# Mutating a minibinder against a Chromatiaceae diphosphokinase

The target was 2-amino-4-hydroxy-6-hydroxymethyldihydropteridine diphosphokinase from Chromatiaceae.

Target sequence: MKDYYIGLGCNLNPARGTRAMLEALLDLAPEIGISRIVATAPVGVVTDALYYNAVVRLRSPEEPATLKTRLIAIETRLGRNRDRCGRACPELPADLDILCCLTPGAHPVLADLPPEPFFQPLILELWAALGLRLPCSPLPVATGIPLLVHGQCCGLQTVFAFHVPACRAVGAARWLSG

Starting binder: MSKKRLTFKEFKEYVGKMRPVIEKEFPILYDLSKNSDLADDEKVSPDTDAFFRKVYRYYLRNYGR

Predicted complex (target, then binder):
Amino acid sequence: MKDYYIGLGCNLNPARGTRAMLEALLDLAPEIGISRIVATAPVGVVTDALYYNAVVRLRSPEEPATLKTRLIAIETRLGRNRDRCGRACPELPADLDILCCLTPGAHPVLADLPPEPFFQPLILELWAALGLRLPCSPLPVATGIPLLVHGQCCGLQTVFAFHVPACRAVGAARWLSG
Amino acid sequence: MSKKRLTFKEFKEYVGKMRPVIEKEFPILYDLSKNSDLADDEKVSPDTDAFFRKVYRYYLRNYGR
């Protein structure tokens, strides 16, 4: 079992795109931890489009390569076409990237931090909220943006165990119905 | 920056000299550089080196193209 930290990015209908990514991640795991959802200015790209960014903690027994394949499938389903747009495309309808992977209960080290400045404040806040020892000083976090996912609010603050209420039916289909 | 891509050693030296830009764009590297030994070498812990290399690869994707 591993704790995956997944970076989310979307600049095409960013509220809708971010919601769709969170719903898809709930199909992969019964519960997820969700950081604040923040609006960020693009860095190192030729676009004025505003991004929504977030970090998700997802617990999975799968190896990184297998999870990566699932994340690529989600991105494709949500309209990302790497072959058509190439690196010149300014639109990003869904970006799901594995930032790091921790053994459950392990404290992160500096090498576990993503290099992206816009993910660093979010993952540090998430680790602190989990009671983990931080590898560096926390960074200021922008105001969270509220979002409804299956009728439940997230994005204003870090939330854990975000899931669809259980019913007597079993399996991933319950996550889609909530 | 020029179109010529910096080596990792040159990037570390660059980070040590560009404090105002580094503080804004790379706040964690800025904090680490204030503790002094990043520009040179093998006194840096393996953990810090691994993070620095990760940031270097990010720089290459965003500034070296």

All structures and binding effects described here were computed, not measured.

## D47->L + R61->M + R65->H

With D47->L + R61->M + R65->H included, the binder was predicted to underperform the incumbent, the best design so far. Binder D47, in helix 3, had packed against target V109 and L110 and hydrogen-bonded to the backbone of L110 and A111. Binder R61 had formed a salt bridge with target E116, while R65 had only grazed target R87. The mutant could not be placed reliably, and no single mutation could be blamed.

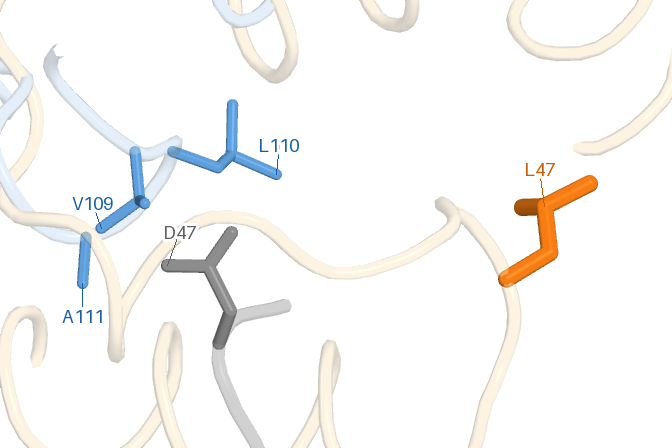
D47->L overlaid on the earlier pose by target V109, L110 and A111, with the old side chain gray, the new one orange and target residues blue. In every panel, a dashed line is a polar contact in that particular model; a bond that most other predictions lack is treated as absent in the text.

## K54->Y

K54->Y was unfavorable for predicted binding. From helix 3, the lysine had hydrogen-bonded to the backbone of target A111 and L113 and lain against P114 and P115. A rigid tyrosine probably could not match that flexible reach, and the mutant's pose was uncertain.

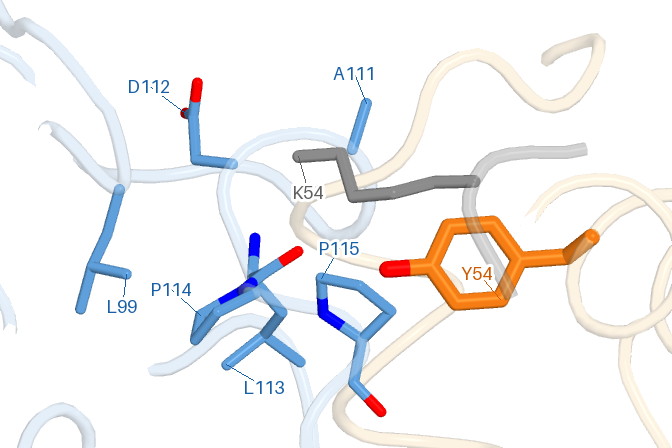
K54->Y overlaid on the earlier pose near target A111, L113 and P115.

## F51->I

With F51->I, the binder appeared in the model to bind less tightly. The phenylalanine, also in helix 3, had packed against target L110 and L113. No dependable pose emerged with isoleucine, which is greasy too but may have been too small to span both leucines.

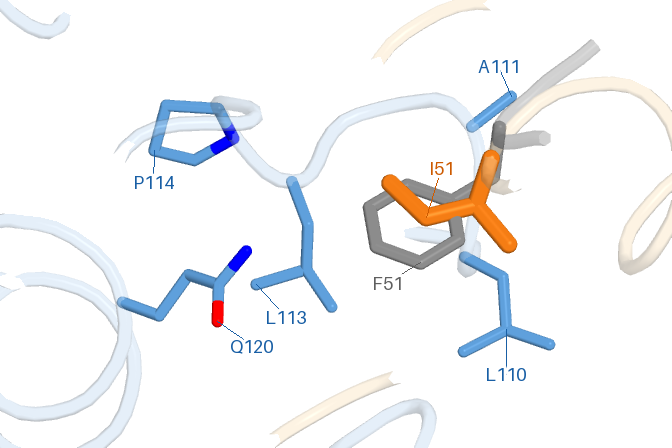
F51->I near target L110 and L113.

## K54->E

What K54->E did, basically, was reduce predicted binding, leaving the pose in doubt. Lysine can donate hydrogen bonds to backbone carbonyls such as those of target A111 and L113. Charged glutamate cannot, which likely cost the binder that anchor.

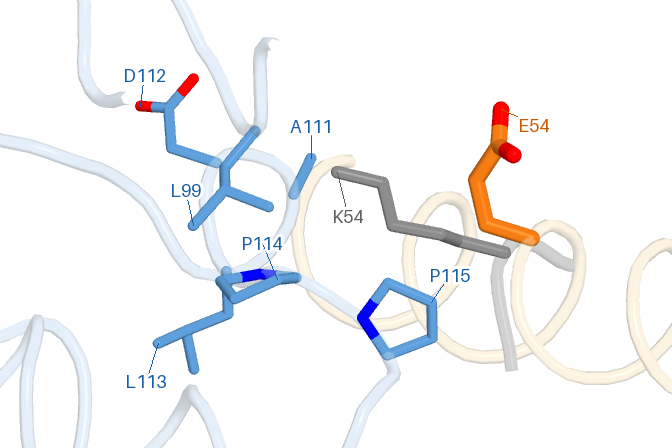
K54->E overlaid on the earlier pose near target A111 and L113.

## D47->M

The model suggested that D47->M left affinity lower than before, and it found no convincing placement. Methionine could in principle cover target V109 and L110, but it cannot stand in for a carboxylate accepting hydrogen bonds from the backbone of L110 and A111.

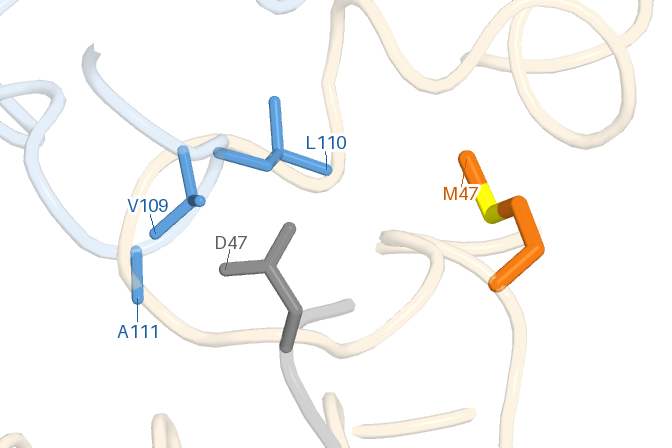
D47->M overlaid on the earlier pose by target V109, L110 and A111.

## L32->R

As long as it carried L32->R, the binder was expected to trail the incumbent. This helix 2 leucine had rested on target L110. A long, charged arginine was presumably a poor partner for that nonpolar side chain, and the modelled complex was unreliable.

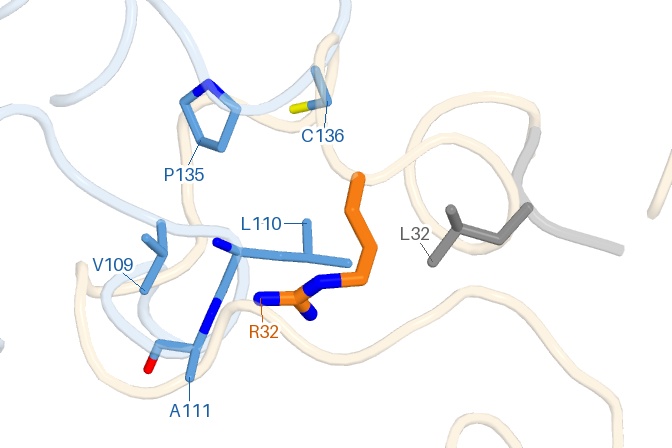
L32->R overlaid on the earlier pose near target L110 and C136.

## L32->I + F51->W + V55->Q

L32->I + F51->W + V55->Q was computed to be unfavorable for binding. Binder L32 and F51 had shared target L110, F51 had also touched L113, and V55 in helix 3 had met target P115. Branching, bulk and polarity all changed at once, and without a trustworthy pose their effects could not be separated.

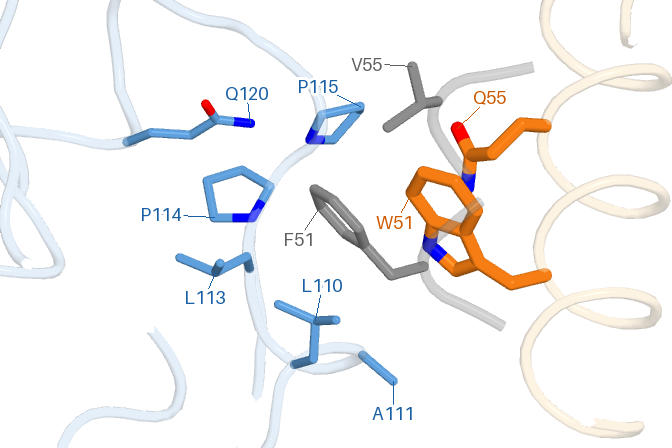
F51->W + V55->Q overlaid on the earlier pose near target L110, L113 and P115.

## I28->M

With I28->M, the modelled binder seemed to hold the target less tightly. The isoleucine, in helix 2, had nestled among target L113, Q120, C136 and L139. Methionine is also nonpolar, so its unsettled pose hinted that a compact, branched shape mattered here.

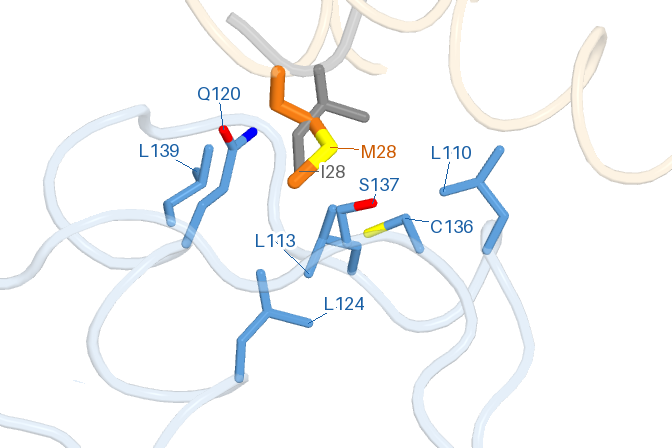
I28->M near target L113, Q120, C136 and L139.

## K54->L

K54->L essentially reduced predicted binding and gave no clear docking arrangement. Leucine offered carbon for target P114 and P115 but no donor for the nearby backbone. Like tyrosine and glutamate, it lacked the long-armed amine that this position seemed to need.

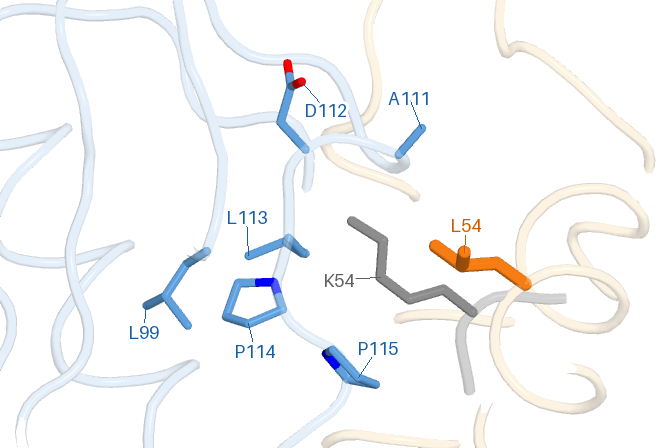
K54->L overlaid on the earlier pose near target L113, P114 and P115.

## F51->E

The model put affinity lower after F51->E and could not position the binder with confidence. Glutamate removed the ring that had covered target L110 and L113, and burying a charge between leucines would probably have added a further cost.

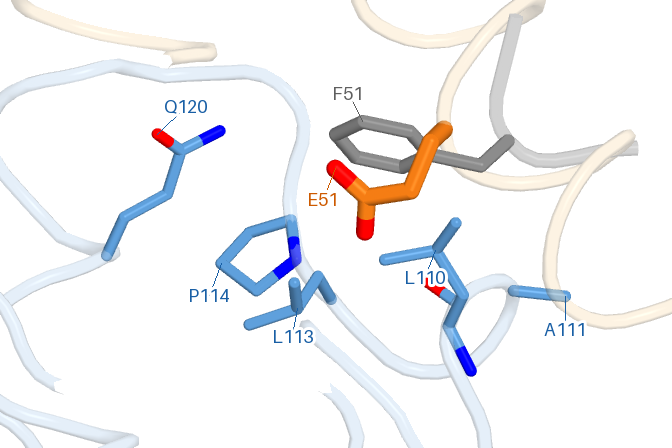
F51->E overlaid on the earlier pose near target L110 and L113.

## D47->Y

With D47->Y in place, the binder was predicted to fall behind the incumbent, and its pose was doubtful. Tyrosine has a hydroxyl, but at the far end of a bulky ring. Like methionine, it probably could not reproduce aspartate's short-range bonds to the backbone of target L110 and A111.

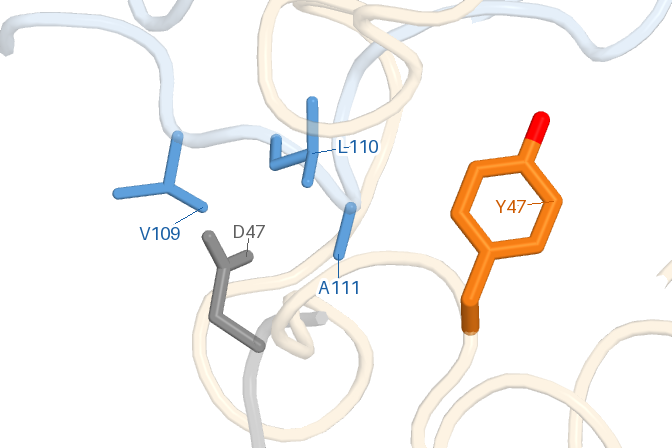
D47->Y overlaid on the earlier pose by target V109, L110 and A111.

## F51->V

F51->V was unfavorable for modelled binding and yielded no credible complex. Valine is smaller even than isoleucine, reinforcing the inference that target L110 and L113 called for a broad nonpolar surface. The starting design remained the incumbent.

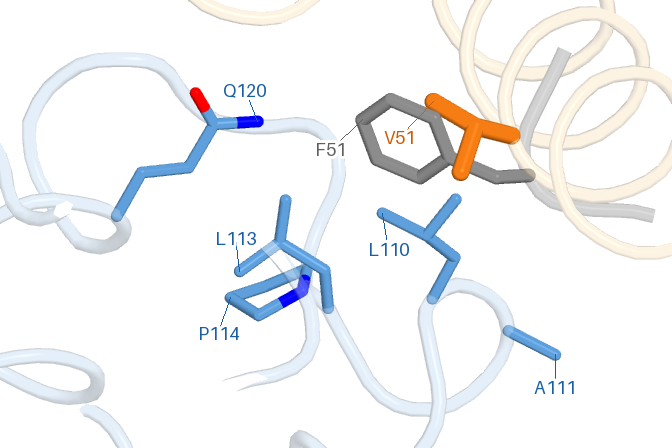
F51->V near target L110 and L113.

## T48->V

With T48->V, the binder appeared in the prediction to bind far more tightly, and the mutant became the incumbent. This helix 3 position packed against target L110 both before and after. Valine keeps threonine's shape but trades its hydroxyl for a methyl, which may have spared the cost of burying a polar group beside a leucine. It might also have steadied the helix.

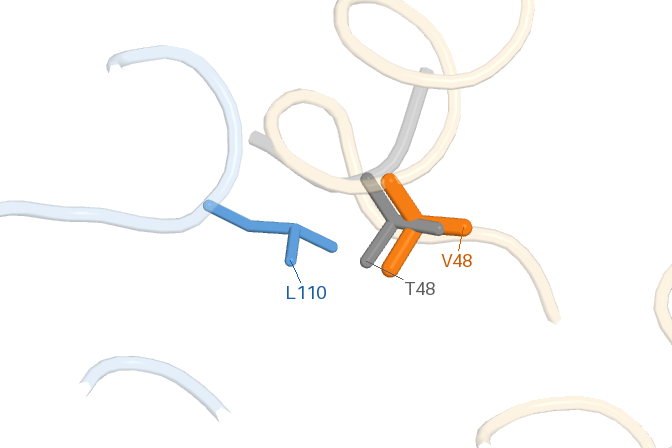
T48->V beside target L110.

## K43->E

What K43->E did was boost predicted binding, so it joined T48->V in the incumbent. Binder residue 43 sat in a loop and made no lasting target contact as either lysine or glutamate. Elsewhere, binder F26 picked up target P117, while binder I28 lost target L113 and binder V48 lost target L110. These shifts did not explain the gain, though the charge reversal may have acted indirectly.

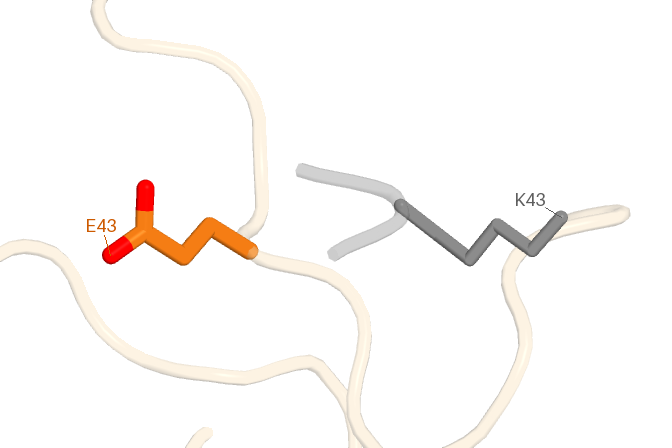
K43->E with the old binder overlaid on the new pose, and no target residue close enough to be drawn.

## D47->I + F51->P + V55->A

The model suggested that D47->I + F51->P + V55->A left affinity far below the incumbent's, with no secure pose. The mutant gave up the aspartate's bonds to the target backbone, the ring on target L110 and L113, and part of the side chain on target P115. Proline may also have disrupted helix 3, but each mutation's share was unknown.

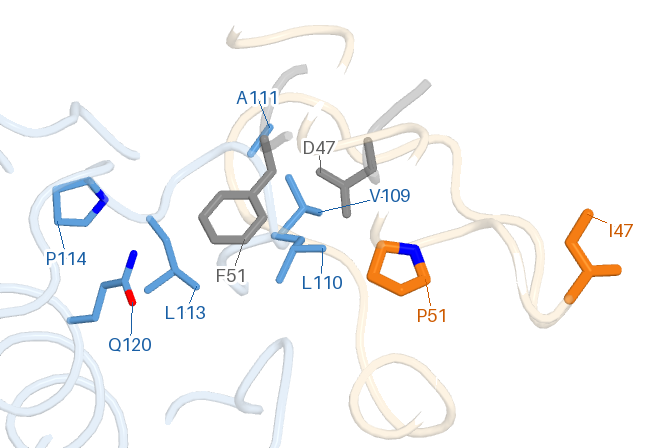
D47->I + F51->P overlaid on the earlier pose near target V109, L110, A111 and L113.

## I22->V + A50->R + N62->Y

With I22->V + A50->R + N62->Y included, the binder was predicted to outbind the incumbent, and all three were carried forward. In helix 3, R50 packed against target A111, which alanine had only brushed, and Y62 reached target V43, where asparagine had made no stable contact. Binder loop residue 22 had no consistent partner in either form. The longer side chains plausibly widened the interface, but no mutation was tested alone.

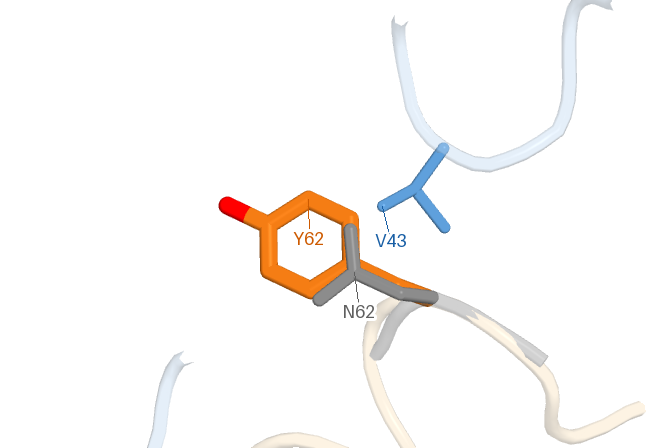
N62->Y beside target V43.

## V55->S

V55->S was strongly unfavorable for predicted binding and was not kept. Valine had packed against target P115, whereas the small, polar serine hardly reached it. Binder F26 lost target P117 and binder Y63 lost target V43, while binder P27 and I28 gained target P117 and Q120, respectively. Losing a nonpolar support on the proline may have let the binder shift.

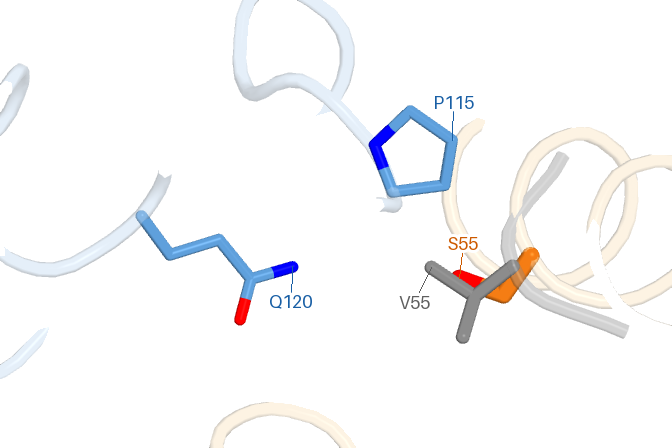
V55->S near target P115 and Q120.

## The resulting design

The best design carried I22->V + K43->E + T48->V + A50->R + N62->Y. It was predicted to bind far better than the start, with a confidently modelled interface.

Final binder: MSKKRLTFKEFKEYVGKMRPVVEKEFPILYDLSKNSDLADDEEVSPDVDRFFRKVYRYYLRYYGR

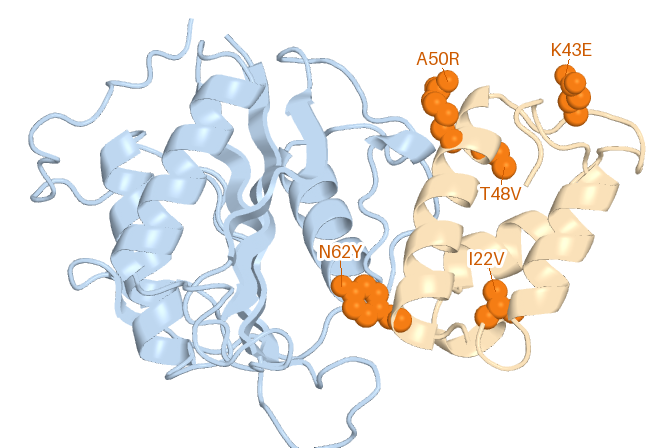
The final complex, with the target pale blue, the binder pale orange and side chains that differ from the start as orange spheres.

## What this target wants from a binder

The predictions favored nonpolar packing combined with hydrogen bonds to the target backbone. Those bonds came from helix 3, with a short acceptor at binder D47 for target L110 and A111, and a long, flexible donor at binder K54 for target A111 and L113.

For packing, the models preferred phenylalanine at binder 51 against target L110 and L113, leucine at binder 32 against target L110, isoleucine at binder 28 against target C136 and L139, and valine at binder 55 against target P115. Binder F26, P27, Y58 and Y63 also contributed contacts, though they were never varied.

Valine at binder 48 and glutamate at binder 43 were each favored, although neither kept a steady target contact in the final model. Binder R50 and Y62, at the edges of the interface, were supported only as a set with V22.

The predictions argued against replacing either backbone-bonding residue, shrinking F51, making I28 more flexible, or putting charged or polar side chains at binder 32, 51 or 55.